# Designing a minibinder against a Parcubacteria endonuclease

The target is an endonuclease from the Parcubacteria group, possibly a single domain of it.

Target sequence: MEEHIVYILISEVKEHWSYVGSTSNMTQRFKDHQSGKTKSTKAFRPLKIIHIEKFVSFEEARQRELYLKTGFGREEKANIVRHSGIV

Starting binder: SKYEKAIEKVVKQAKKDAKEITEEVEDEEFEYTIKLLYKTEVKYFKKYVKKLKDADDEELEKLVEEATNDFKKTLEELLEEFEERKEEEQ

Computed backbone of the complex, before any changes:
């Protein structure tokens, strides 16, 4: 049974920066981020996972990811980072 | 009403920007993602505006500008992520 994960990353070197993504393989996806394979996060390494949400469907995870990427989800994303900023 | 006009401005601009970026990328998954983002933008802008009670025209114009600028930035980020995922899949 596949998992669908929405995750939030922060940078250890760039304040006030965060990244939202979704994946079915968090271990491999995080390795790709840290190894520099993801252009949008490469410059902000080292990265930390500070939040994970699990969904039973791809569409639910994608909708959550997209909401958090919009200006309307920005405040919620910031609150999540503020309250959950530990590995 | 002035609130409906603000909503129409966001809908029109977001639809234009979404169309432009999907025409540059011939991919059904990307197109679906952009359509979903567009629907999300319109839904939450409508909810936000309907909770306003005493916004004047200047405040509404600033909200429209902020919403459309944020949407454009999000479109660009999604394009970058789409291109990265394609490279990872080879």
């Amino acid at each position: 049974m596949e998992e669908h994960i929405v995750y939030i990353l922060i940078s250890e070197v760039k304040e006030h920066w965060s990244y939202v993504g979704s994946t079915s393989n968090m271990t491999q996806r995080f390795k790709d981020h840290q190894s520099g394979k993801t252009k949008s996060t490469k410059a902000f390494r080292p990265l930390k996972i500070i939040h994970i949400e699990k969904f039973v469907s791809f569409e639910e995870a994608r909708q959550r990811e997209l909401y958090l990427k919009t200006g309307f989800g920005r405040e919620e994303k910031a609150n999540i980072v503020r309250h959950s900023g530990i590995v | 009403s002035k609130y409906e006009k603000a909503i129409e401005k966001v809908v029109k601009q977001a639809k234009k920007d979404a169309k432009e970026i999907t025409e540059e990328v011939e991919d059904e998954e990307f197109e679906y993602t952009i359509k979903l983002l567009y629907k999300t933008e319109v839904k939450y802008f409508k909810k936000y505006v309907k909770k306003l009670k005493d916004a004047d025209d200047e405040e509404l114009e600033k909200l429209v500008e902020e919403a459309t600028n944020d949407f454009k930035k999000t479109l660009e980020e999604l394009l970058e992520e789409f291109e990265e995922r394609k490279e990872e899949e080879q």

All structures and binding outcomes here are computational predictions, and none was measured.

1. The starting design served as the reference for E29Q/F45W/L78I/E84Q. Binder E29 had no stable contact, F45 lay against target F72, L78 against target L66 and K69, and E84 against target T38 and K39. Predicted binding was essentially unchanged, so the reference stayed. The binder shifted, with Q29 hydrogen bonding to target R62 and Q84 to target R29 and T38. I78 kept the leucine's partners, but W45 lost F72. Gains and losses may have cancelled.

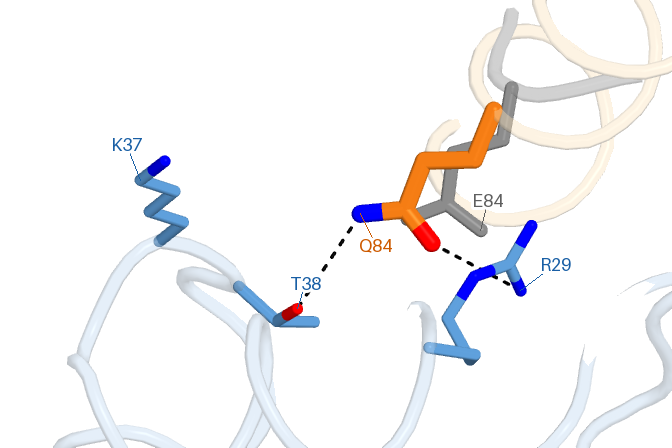
E84Q near target R29, K37 and T38, with the old binder laid onto the new pose (old side chain gray, new orange, target blue). These views use one predicted model apiece and draw its polar contacts as dashes; only those that persist from model to model count as bonds in the text.

2. E84I/E87K replaced two glutamates on the binder's third helix. E84 hydrogen bonded to the backbone of target K39, and E87 formed a salt bridge with its side chain. The candidate was predicted to bind worse and was dropped. It had no reliable pose, but the chemistry suggests why: isoleucine's side chain cannot hydrogen bond, and lysine could repel K39.

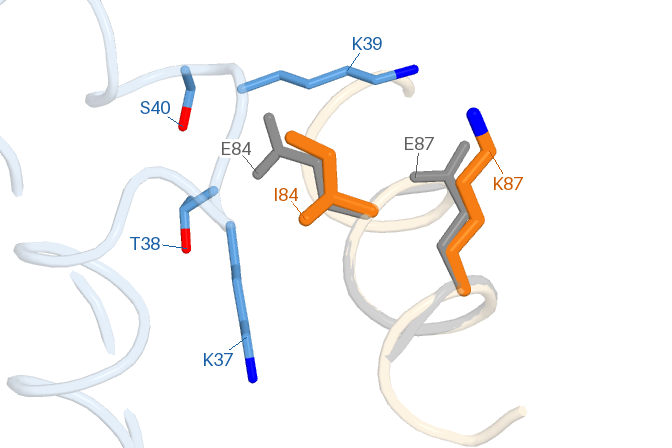
E84I/E87K laid onto the earlier pose, beside target K37, T38, K39 and S40.

3. E84H/E88R changed the same end of the binder, where E84 held the target's T38–K39 loop and E88 grazed target K37. The pair was predicted to destabilize the complex and was discarded. The binder could not be placed with confidence. Removing two acids and adding an arginine probably suited this lysine-rich loop poorly.

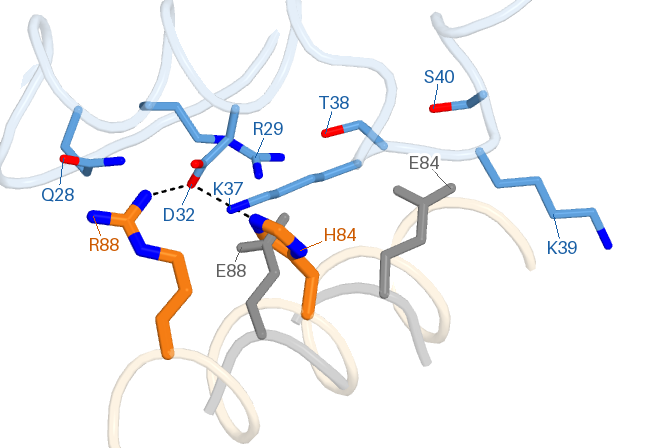
E84H/E88R with target R29, D32 and the K37–S40 loop.

4. In Y44A/N69L/L79K/E80K, only Y44 had a steady hold on the target, resting against its Y67 and F72. Predicted binding held level, and the reference remained. A44 still touched F72 but lost Y67, while the other new residues made no lasting contact. Binder T74 and E77 picked up polar interactions with target R74, perhaps offsetting the missing ring.

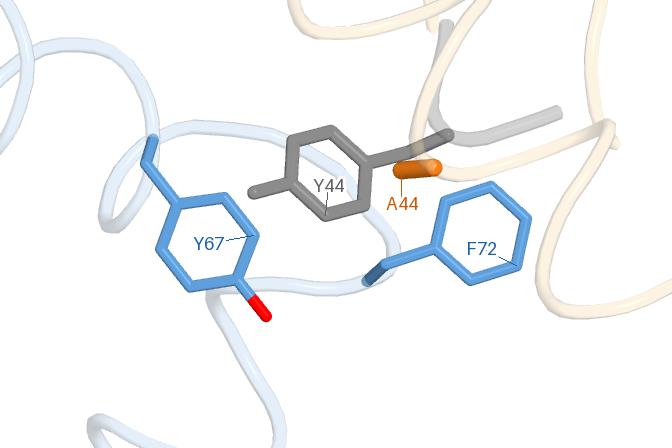
Y44A beside target Y67 and F72.

5. Next came Y32W/L37I/R85I/E87G. Binder Y32 brushed target E59, L37 packed against target L66, R85 sat near the like-charged target R62, and E87 paired with target K39. The candidate was predicted to bind worse and was set aside. Without a dependable pose, the cause was unclear. Glycine removed a salt-bridging group and may have loosened the helix, while isoleucine may have fitted L66 less well.

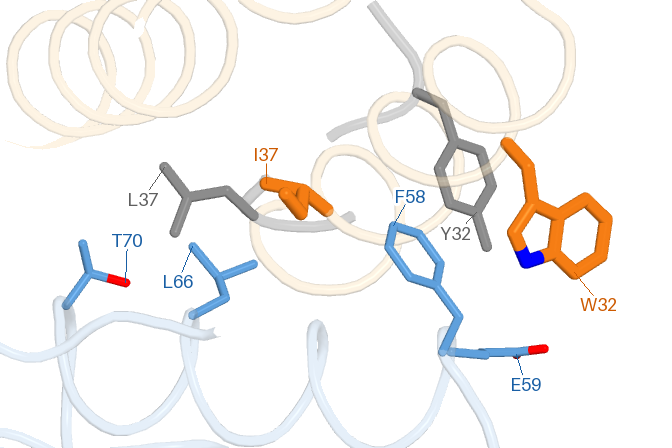
L37I and Y32W with target F58, E59, L66 and T70.

6. T33Y/E81F introduced two aromatic rings. Binder T33 touched target L66, while E81 formed a salt bridge with target K69 despite lying near target E65. These mutations were predicted to destabilize the complex and were not kept. No convincing pose emerged. The rings may have crowded the interface, and phenylalanine could not replace the charge pairing.

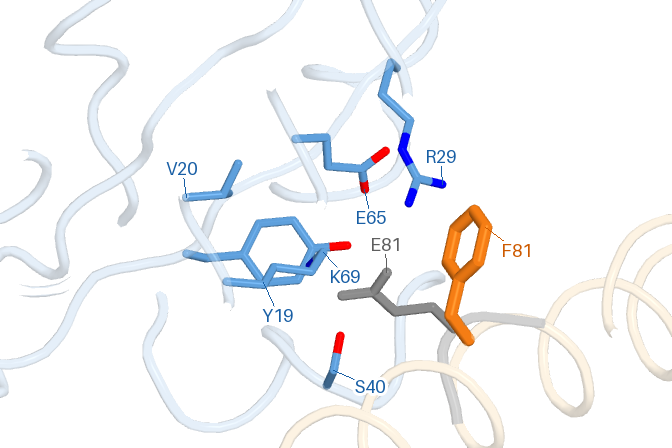
E81F laid onto the earlier pose, among target Y19, R29, S40, E65 and K69.

7. T33M/Y44F altered the binder residues facing target L66 and the Y67/F72 pair, respectively. Binding was predicted to be about the same, leaving the reference in place. M33 packed against target R62 instead, and binder D70 traded its salt bridge with target R74 for contact with target T70. F44 kept both aromatic partners, suggesting that the tyrosine hydroxyl contributed little.

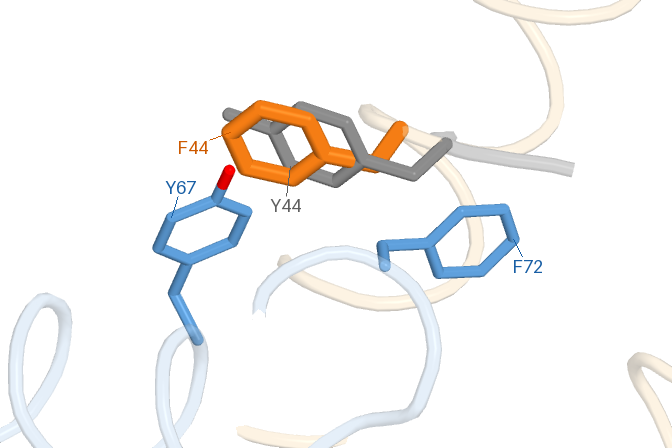
Y44F against target Y67 and F72.

8. L36H/Y44M changed two residues on the binder's second helix. L36 lay against target Q63 and L66, and Y44 against target Y67 and F72. The prediction was for worse binding, and the pair was abandoned. The pose was uncertain. A polar histidine beside L66 may have been costly, though its effect could not be separated from the methionine's.

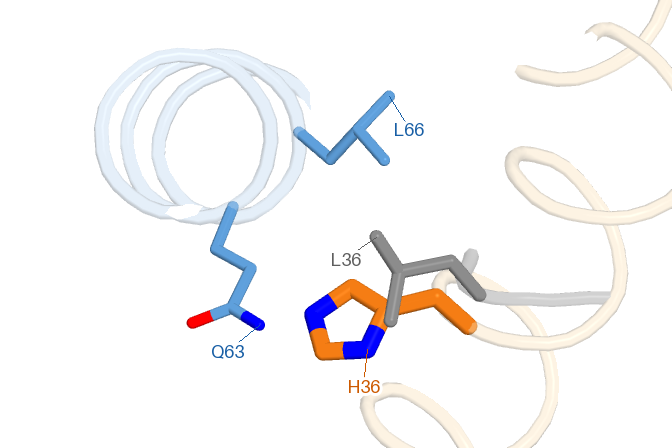
L36H near target Q63 and L66.

9. Y38Q/T40V/T68V/E88L included one firm contact, binder T40 against target Y67. E88 only skimmed target K37, and Y38 and T68 had no steady partners. This candidate was predicted to bind better and became the reference. V40 still met Y67, and the other positions gained no contacts. Valine replaces threonine's hydroxyl with a methyl, which plausibly suits an aromatic neighbour, but the contacts did not reveal which mutation helped.

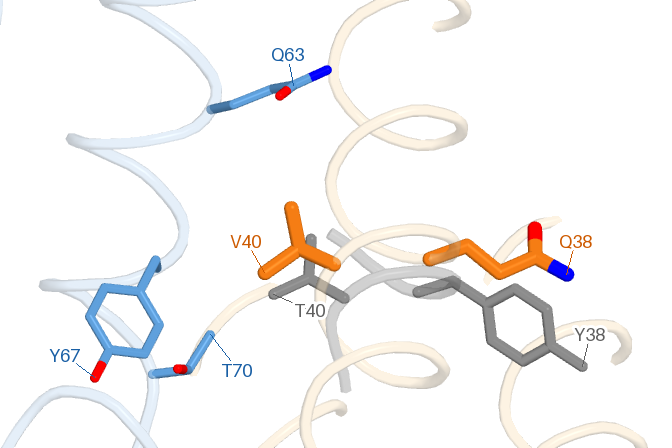
T40V and Y38Q with target Q63, Y67 and T70.

10. The new reference received Y44H/A67F/E81L/L88F. Binder Y44 packed against target Y67 and F72, and E81 paired with target K69. A67 and L88 lightly touched target F72 and K37, respectively. The candidate was predicted to bind far worse and was rejected. It yielded no trustworthy pose. Losing the K69 salt bridge, as in candidate 6, may have combined with crowding from a phenylalanine in an alanine's place.

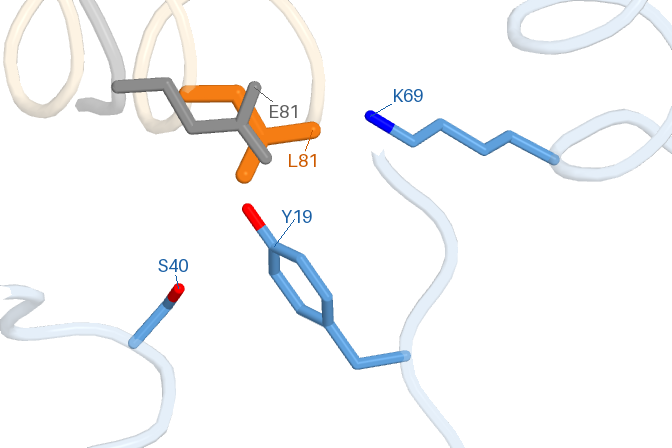
E81L near target Y19, S40 and K69.

11. E41M/E61D changed one glutamate that lay against target F72 and another with no stable target contact. The pair was predicted to stabilize the complex and was carried forward as the reference. M41 kept the F72 contact, D61 made none, and binder Y32 gained packing against target F58. Methionine was the likelier contributor, since a flexible nonpolar chain can cover a ring without burying a charge, though it was not tested alone.

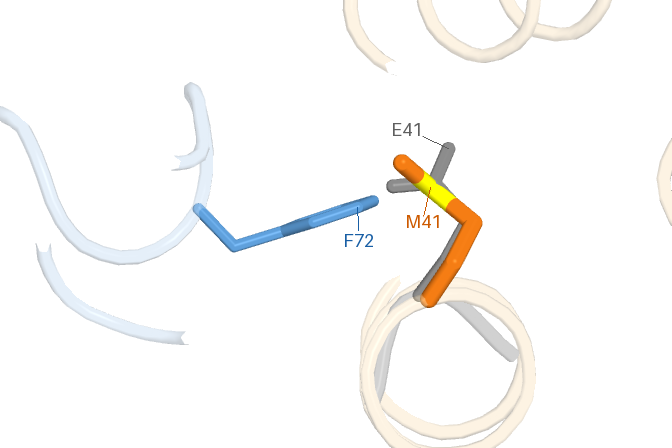
E41M against target F72.

12. E26G/Y44Q combined a binder loop position lacking steady contacts with the tyrosine facing target Y67 and F72. It was predicted to bind worse, so candidate 11 remained the reference. Q44 kept both partners, but binder Y32, L36 and V40 lost target F58, E59 and Q63, respectively. Binder D70 gained a salt bridge with target R74, although binder K73 also approached that positive charge. The glycine may have loosened the loop and unsettled the helix after it.

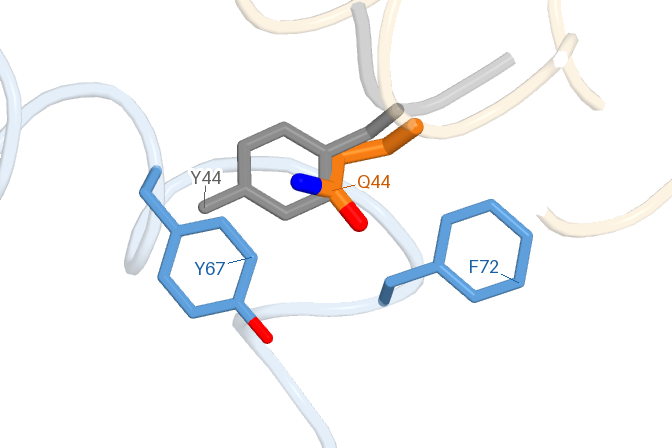
Y44Q with target Y67 and F72.

13. E77L/L88E removed one glutamate and restored another. In the reference, binder E77 formed a salt bridge with target K69, and L88 rested against target K37. Better binding was predicted, making this the new reference. L77 packed against K69, whose charge still had binder E81 as a partner. E88 kept K37 and added a salt bridge to target R29 and a hydrogen bond to target T38, while binder M41 reached target T70. The gain plausibly came from matching an acid to the basic patch and a leucine to lysine's hydrocarbon stem.

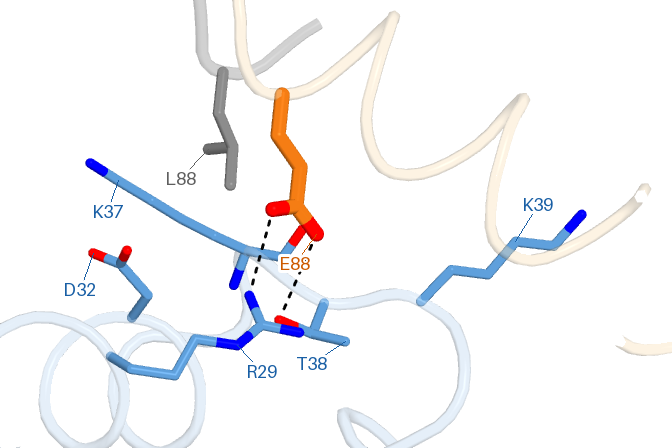
L88E among target R29, D32, K37, T38 and K39.

14. K39D/Y44R replaced binder K39, which grazed target E59 and Q63, and Y44, which met target Y67 and F72. The mutations were predicted to destabilize the complex and were left behind. D39 had no steady contact, while R44 retained both rings. The contacts explained little, although a charge on the aromatic patch or an acid near E59 could have been unfavorable.

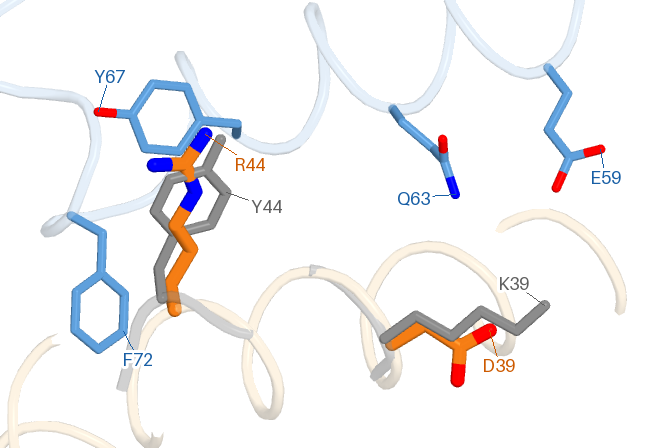
Y44R/K39D with target E59, Q63, Y67 and F72.

15. Y32R/K39W/Y48Q/E88G spanned the interface. Binder Y32 packed against target F58, K39 brushed target E59 and Q63, Y48 brushed target F72, and E88 engaged target R29, K37 and T38. Predicted to bind worse, this candidate did not replace the reference. W39 packed against Q63 and Q48 against F72, but R32 and G88 had no lasting contacts. Those losses probably outweighed the new packing.

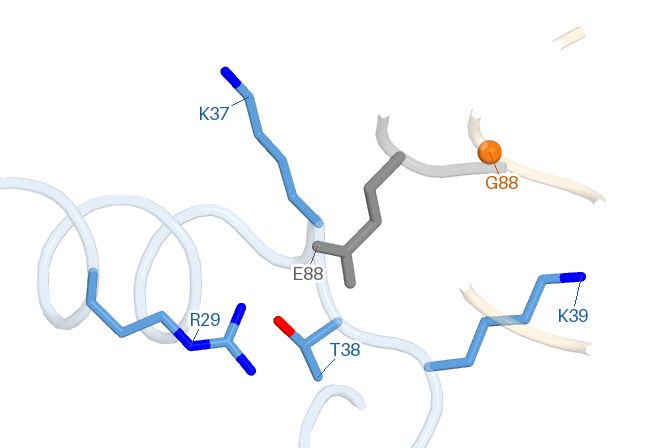
E88G near target R29, K37, T38 and K39.

16. E28P/Y44Q paired a binder glutamate lacking steady contacts with the tyrosine on target Y67 and F72. Predicted binding was about level, and the reference stood. P28 made no stable contact, and Q44 again touched both rings. Glutamine was therefore tolerated here, hinting that candidate 12 suffered from its glycine or its different background.

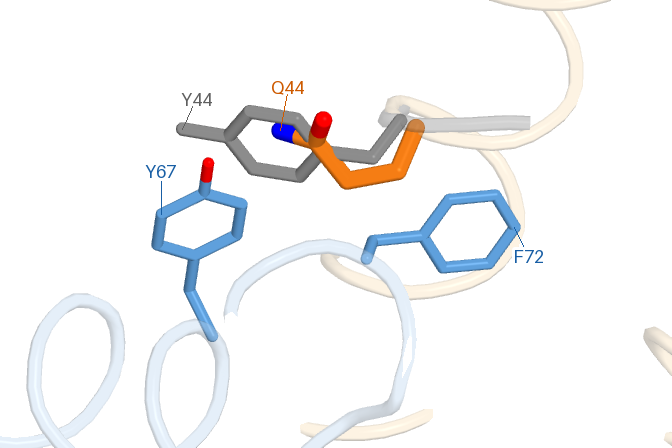
Y44Q beside target Y67 and F72.

The best design was candidate 13, which was predicted to bind far better than the start. It carried Y38Q/T40V/E41M/E61D/T68V/E77L, with position 88 back at its original glutamate.

Final binder: SKYEKAIEKVVKQAKKDAKEITEEVEDEEFEYTIKLLQKVMVKYFKKYVKKLKDADDEELDKLVEEAVNDFKKTLELLLEEFEERKEEEQ

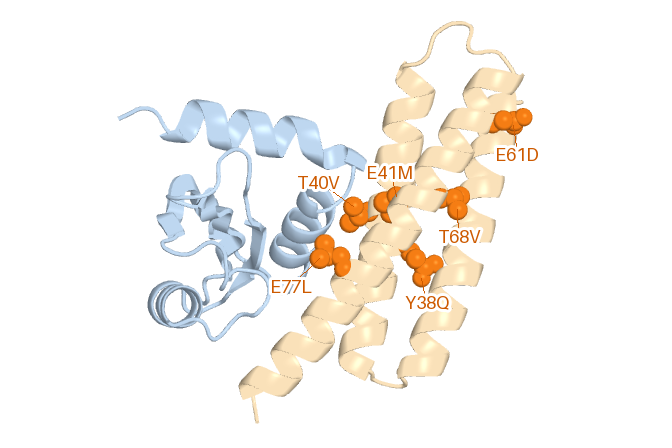
The final complex, with the target pale blue, the binder pale orange and side chains that differ from the start as orange spheres.

The predictions favor a largely nonpolar binder face over target L66, Y67 and F72. Binder L37 and L78 covered L66, V40 reached L66 and Y67, and M41 and F45 met F72. Further along, Y32 packed against target F58, and L36 against target E59 and R62. Position 44 touched both Y67 and F72 but did not strictly need a ring, since candidates with alanine, phenylalanine and, in one case, glutamine held level.

The target's basic residues appear to want acids on the binder's third helix: E81 for target K69, E84 for the T38–S40 loop, and E88 for R29 and T38, with leucine at 77 lying against K69. The predictions argue against adding positive charge near that loop, replacing E81 with a hydrophobic residue, or giving up the Y32 and E88 contacts. Because every candidate combined mutations, these preferences remain inferences.